# Minibinder design against a Ligilactobacillus IrrE-like protein

A phenylalanine marks this site on the IrrE N-terminal-like domain-containing protein from Ligilactobacillus, meeting both helices of a 76-residue minibinder. Everything said here about structures and binding is computed, not measured.

Target: MDSRIKALLSEQQITLKYDELDCGGLYVDKLNWIIVDNRLNEHEQEKVILHELGHAAKQKGLSNLYNATPALHTKMEAEANQFMIREELENYRSEYDESELSPVKFLESFGLPLAFEPYVSKMLSELL

Starting binder: MSEEAKKLIKAIKKAKLAEYILDYIMEQALKEGGEEAEKLLKLATKERKKTMKKMDEKTREFIEAIKKEEEEEDGN

Predicted complex (target, then binder):
Amino acid sequence: MDSRIKALLSEQQITLKYDELDCGGLYVDKLNWIIVDNRLNEHEQEKVILHELGHAAKQKGLSNLYNATPALHTKMEAEANQFMIREELENYRSEYDESELSPVKFLESFGLPLAFEPYVSKMLSELL
Amino acid sequence: MSEEAKKLIKAIKKAKLAEYILDYIMEQALKEGGEEAEKLLKLATKERKKTMKKMDEKTREFIEAIKKEEEEEDGN
């Protein structure tokens, strides 16, 4: 595991847990845990951990510490965000057998108002 | 972990992704400005509060599920 990721985990006193998950991972603030899908390879797990570290820093108000290495955080955070969104989009396509992503169906799967369709359409076109 | 706890993790994760979507919408509406964008910004703000409440509920349920599983495994 990347030594810079280990340092971030140590600085926030985060406990890593591994289990079979249908999502890549999750930060649980009340326990200070990051839970990671143990079926992912090491590289994918590091992207998940970094993404969840972003959530932990945001919830703890540790943005100064997280921003202390902005180039690393920006690159790793961008890769982790893209990984997690792509995984969710692939799960969506697999679950509904869709050849093309529909912004309306995407909003419905999240229980969000359809009034957001133009912005979600833009978001999806930018991520894909 | 139990299947119940794993389902709660999935629900929490989906709420976090909904938060990301709403943050994107709010940023775009702030950049565009205007009457229609302001209406969407207010709606997104309201939806974000609902999402945060749901996330908190599911997180509490997850923690309770984990505590029960640990108590059952330890016998007390």

Each trial mutates the parent, the best design up to that point.

## Edges of the helical face

Trial 1 is Ala29Ile/Lys67Glu. Binder Ala29 rests on the target's Tyr119, while Lys67 has no steady partner. Following these mutations, predicted binding is essentially unaltered. Ile29 still meets Tyr119 and Glu67 stays unengaged, so the extra bulk finds nothing new to touch.

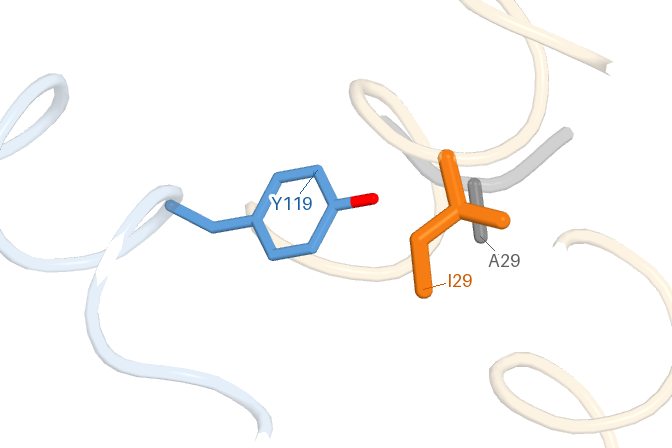
Ala29Ile beside target Tyr119, with the old side chain gray, the new one orange and target residues blue. Throughout, dashed lines are the polar contacts of just the one model drawn; the description keeps to bonds found in a majority of the models.

Trial 2, Asp23His, replaces an acid that forms a salt bridge with target Lys58. Should it be adopted, the target is expected to be held about equally tightly. His23 has no lasting contact, suggesting that the bridge contributes little.

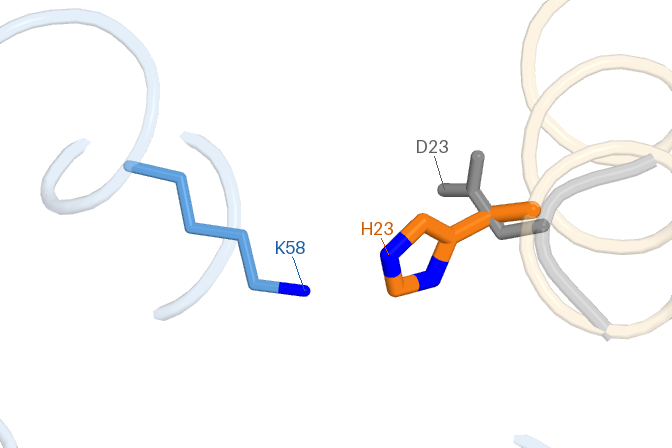
Asp23His with target Lys58.

Trial 3, Leu43Val, shortens a side chain lying against the target's Pro113 and Phe116. For this variant, computed affinity holds steady. Valine gives up Pro113 but keeps Phe116, which appears to be enough.

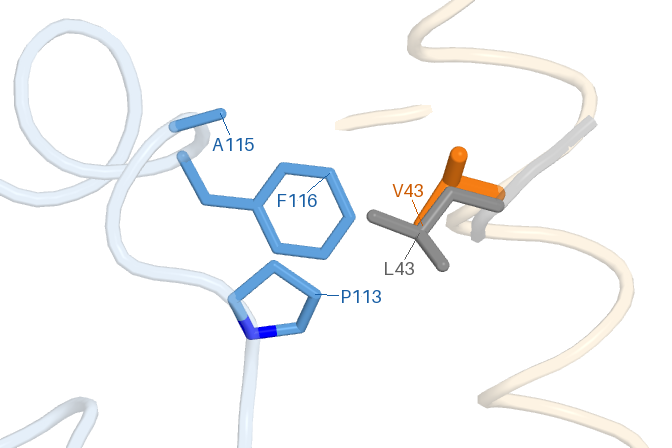
Leu43Val near target Pro113, Ala115 and Phe116.

## The target's strands

Trial 4, Ile12Met, changes a residue touching target Leu26. The Met12 form is predicted to perform on a par with the parent. Methionine keeps that contact, so either greasy side chain seems to serve.

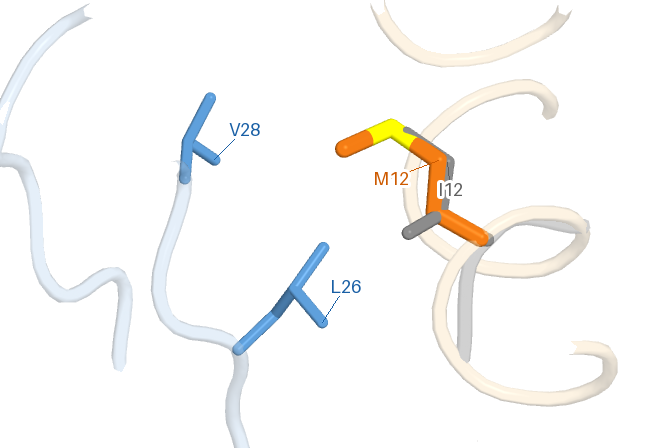
Ile12Met near target Leu26 and Val28.

Trial 5, Phe62Leu, removes a ring that covers the target's Val28 and Ile35. Given this mutation, the binder will likely bind much as before. Leucine only grazes Leu26 and Val28, but binder Met1 picks up Ile35 and Ile63 picks up Val28, perhaps compensating.

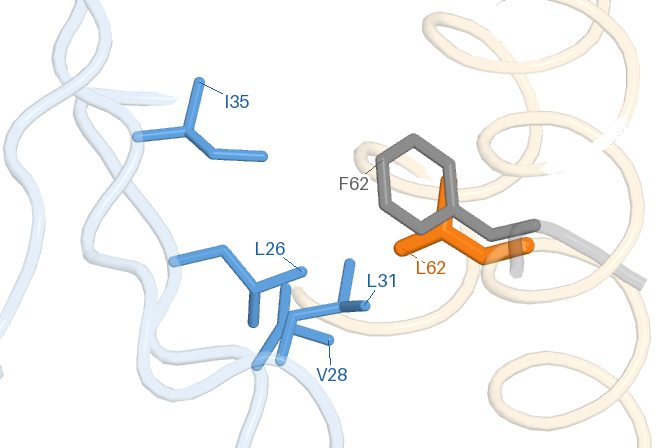
Phe62Leu among target Leu26, Val28, Leu31 and Ile35.

## The middle of the first helix and the outer contacts

In trial 6, Lys14Arg, the original lysine lies along target Phe110 and hydrogen-bonds to the Ser109 backbone. Following the swap, modelled binding is about the same. Arginine preserves both interactions and adds a salt bridge to Glu88, without evident benefit.

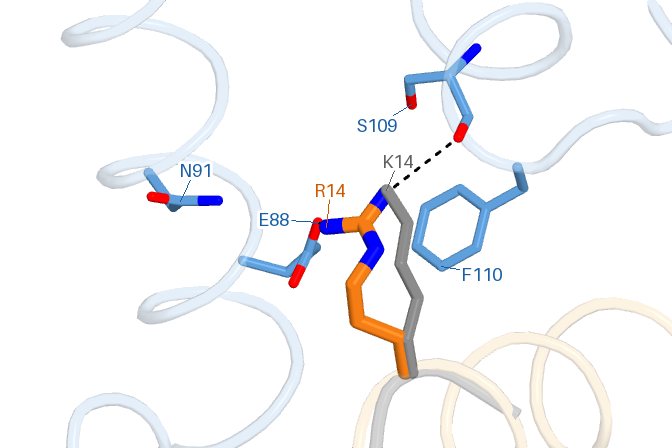
Lys14Arg with target Glu88, Ser109 and Phe110.

Trial 7 is Lys16Arg/Tyr20Leu. Lys16 touches target Leu26 and hydrogen-bonds to the Tyr27 backbone, and Tyr20 leans on Ile85. Should both be adopted, the target is predicted to be held more tightly, and this design becomes the parent. Arg16 leaves the strand to lie against His55 and pair with Glu52 and Glu88. Leu20 meets Lys58, Ile85 and Glu88, while binder Leu17 gains Leu89 and Tyr92. The helix probably seats better, though neither mutation can be credited alone.

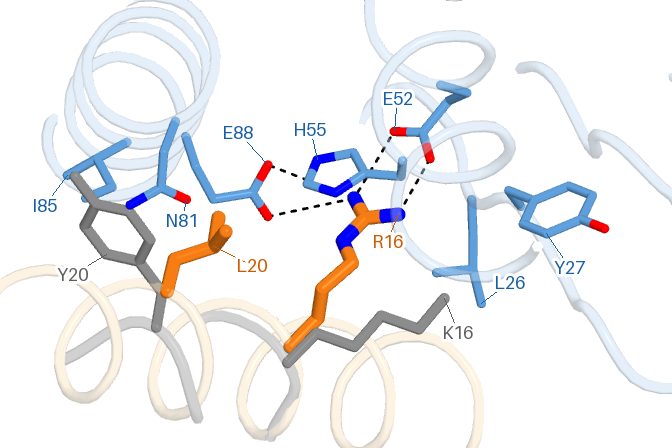
Lys16Arg/Tyr20Leu with target Leu26, Tyr27, Glu52, His55, Ile85 and Glu88.

Trial 8, Asp56Ser, alters a second-helix residue that is salt-bridged to target Lys30. For this variant, predicted affinity declines. Serine, short and neutral, finds no partner, and the binder's Arg16 and Leu20 both lose Glu88. The acid may help hold the whole binder in position.

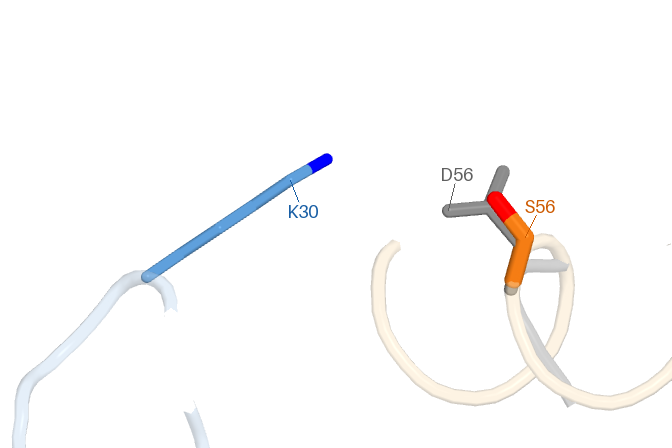
Asp56Ser with target Lys30.

Trial 9 is Ile9His/Leu40Phe. Ile9 contacts target Leu26, and Leu40 spans Ala115, Phe116 and Tyr119. In the model, this form performs worse than the parent. The binder shifts: His9 meets Asp22, Phe40 loses Ala115, and binder Met1 and Lys13 drop their hydrogen bonds to the target's strands. A bulky polar ring may fit poorly at position 9, but this trial cannot separate the mutations.

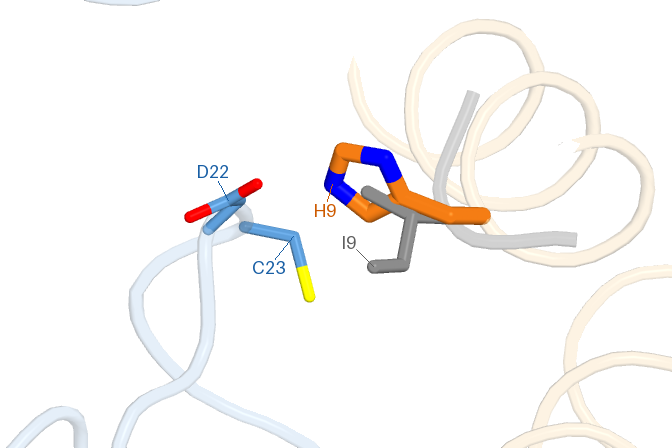
Ile9His near target Asp22 and Cys23, with the old binder laid onto the new pose.

Trial 10 is Tyr24Ile/Ala44Met. Tyr24 sits against the target's Ile85 and Met123, and Ala44 against Phe116. With these mutations, the binder will likely bind no differently. Both keep their partners, with Ile24 adding Asn81 and Met44 adding Tyr119. Binder Leu20 loses Lys58 and Glu88, which may offset the gains.

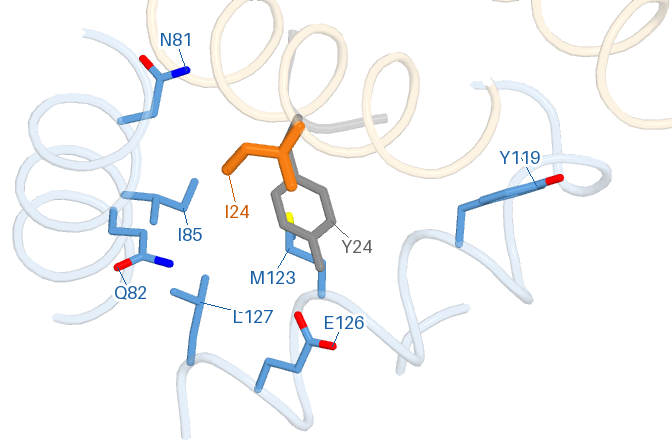
Tyr24Ile near target Asn81, Ile85 and Met123.

## Around the target's Phe110

Trial 11 is Leu17Tyr/Ala29Phe. Leu17 nestles among the target's Glu88, Leu89, Tyr92 and Phe110, and Ala29 touches Tyr119. Following the pair, predicted binding is reduced. Tyr17 loses Leu89 and Tyr92, while Phe29 adds Phe116 as binder Gln28 loses its hydrogen bond to Lys122. Either a hydroxyl in a largely greasy pocket or crowding at position 29 could be responsible.

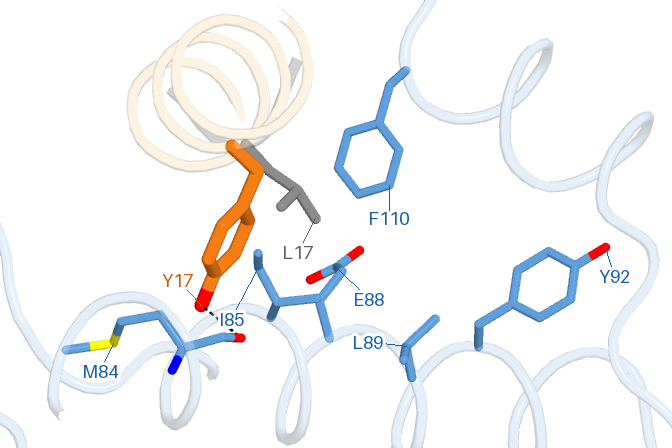
Leu17Tyr among target Glu88, Leu89, Tyr92 and Phe110.

Trial 12, Lys14Ile, replaces the lysine that contacts target Phe110 and the Ser109 backbone. Should it be adopted, the target is expected to be held more weakly. Isoleucine keeps Phe110 but cannot make the hydrogen bond. Since arginine is tolerated here, the position seems to need a long side chain with a donor at its tip.

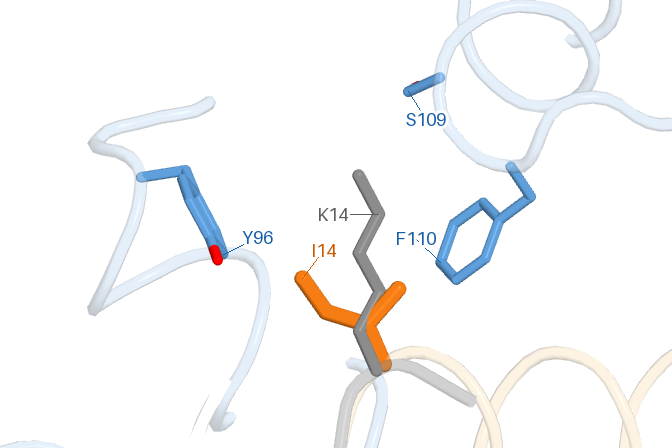
Lys14Ile with target Ser109 and Phe110.

Trial 13, Leu17Phe, changes the leucine bordered by the target's Glu88, Leu89, Tyr92 and Phe110. For this variant, computed affinity improves, making it the new parent. Phenylalanine keeps all those neighbors and also reaches Phe106. It probably fills the aromatic pocket more completely, without the hydroxyl that tyrosine would need to accommodate.

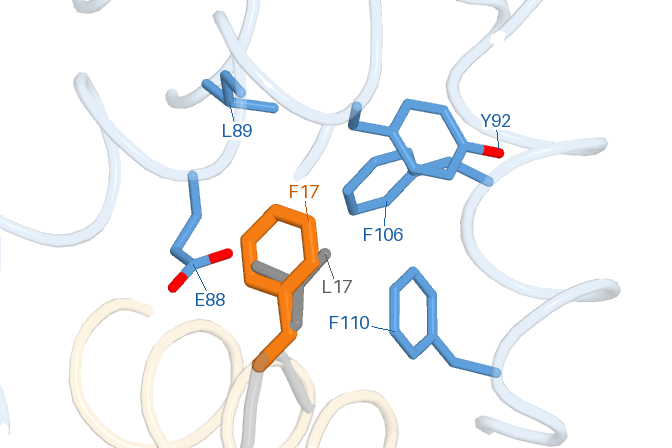
Leu17Phe among target Glu88, Leu89, Tyr92, Phe106 and Phe110.

## Both flanks of the site

Trial 14 is Lys13Arg/Leu40Phe. Lys13 touches target Cys23, hydrogen-bonds to the Gly25 backbone and pairs with Glu52, while Leu40 covers Ala115, Phe116 and Tyr119. This form is predicted to perform on a par with the parent. Arg13 loses only the salt bridge, and Phe40 keeps leucine's partners. That tolerance points toward His9 as the difficulty in trial 9, although the parents differ.

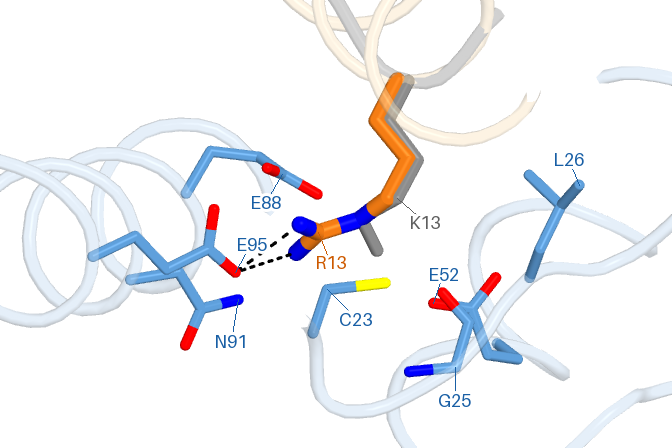
Lys13Arg near target Cys23, Gly25 and Glu52.

Trial 15 is Ala18Leu/Arg48Met. Ala18 just brushes target Phe110, and Arg48 lies against Tyr66. Given both mutations, the binder is predicted to bind far worse. Leu18 presses on Phe110 and Leu112, Met48 has no steady contact, and binder Phe17 loses Tyr92. Leucine may wedge the helix out of its seat, though losing the arginine could matter as well.

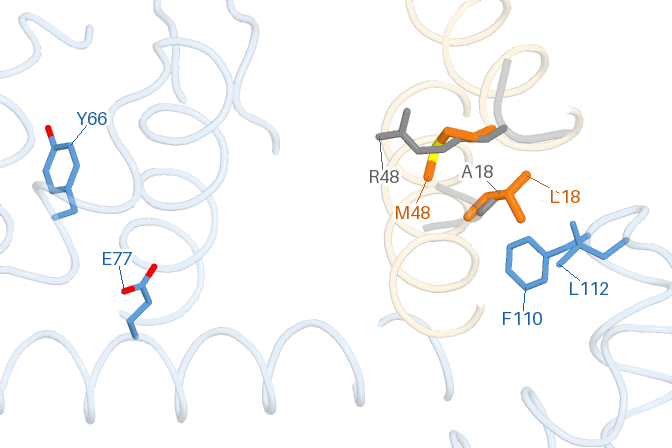
Ala18Leu/Arg48Met with target Tyr66, Phe110 and Leu112.

Trial 16, Phe62Val, shrinks a side chain that in this parent rests on target Ile35. Following the mutation, predicted binding is sharply reduced. Valine makes no steady contact, and farther away binder Arg16 loses its hydrogen bond to His55 and Phe17 loses Tyr92. Leucine, tolerated in an earlier parent, still reaches the strands, whereas valine is probably too short.

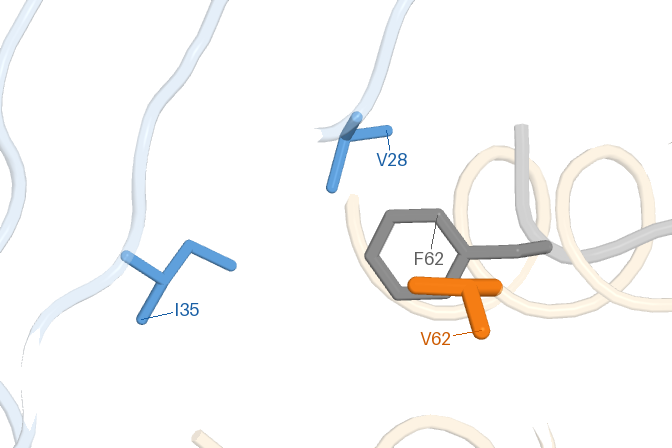
Phe62Val near target Val28 and Ile35.

Trial 17, Ile9Ala, trims a residue in contact with target Leu26. Should it be adopted, the target is expected to be held more tightly, so it is carried forward. Alanine only skims Leu21, Cys23 and Leu26. Binder Lys13 gains Gly25, Leu20 gains His55, and Arg16 trades its bonds with Glu52 and His55 for one with Gln59. Less bulk may let the helix settle closer, consistent with the poorer result for the His9 variant.

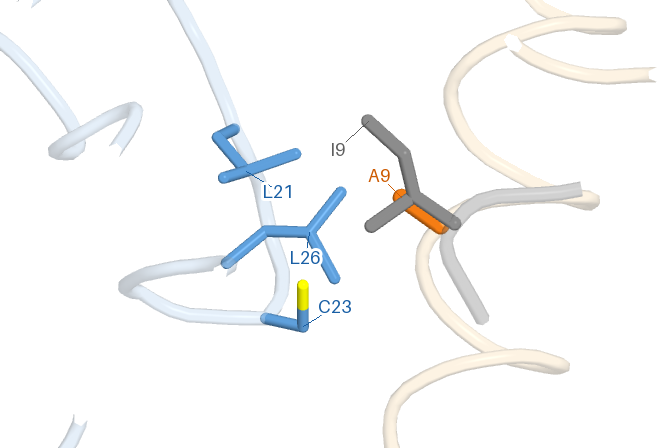
Ile9Ala near target Leu21, Cys23 and Leu26.

## The resulting complex

The best design carries Ile9Ala/Lys16Arg/Leu17Phe/Tyr20Leu. It is predicted to bind far better than the starting binder, and its interface is modelled with confidence.

Final binder: MSEEAKKLAKAIKKARFAELILDYIMEQALKEGGEEAEKLLKLATKERKKTMKKMDEKTREFIEAIKKEEEEEDGN

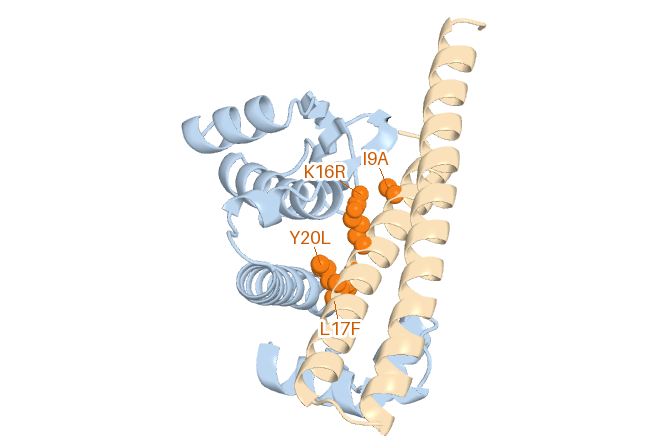
The final complex, with the target pale blue, the binder pale orange and the mutated side chains as orange spheres.

## What the target wants

The predictions favor phenylalanine at binder position 17, in the pocket lined by the target's Leu89, Tyr92, Phe106 and Phe110. Nearby, they favor Arg16 together with Leu20, and a small residue at 9. Position 14 suits lysine or arginine, able to reach the target's Ser109 backbone. On the second helix, Asp56 pairs with target Lys30, and position 62 needs a hydrophobic side chain long enough to reach the strands.

Binder Ile21, Leu22 and Ile25, none of them varied, join positions 40, 43 and 44 in covering the hydrophobic face around target Phe116. Substitutions tried at 12, 23, 24, 40, 43 and 44 can leave predicted binding about level, so added contacts alone are a poor guide.

The predictions argue against isoleucine at 14, serine at 56 and, most strongly, valine at 62. They also disfavor Ile9His/Leu40Phe, Leu17Tyr/Ala29Phe and especially Ala18Leu/Arg48Met, although no single mutation in those pairs is shown to be the cause.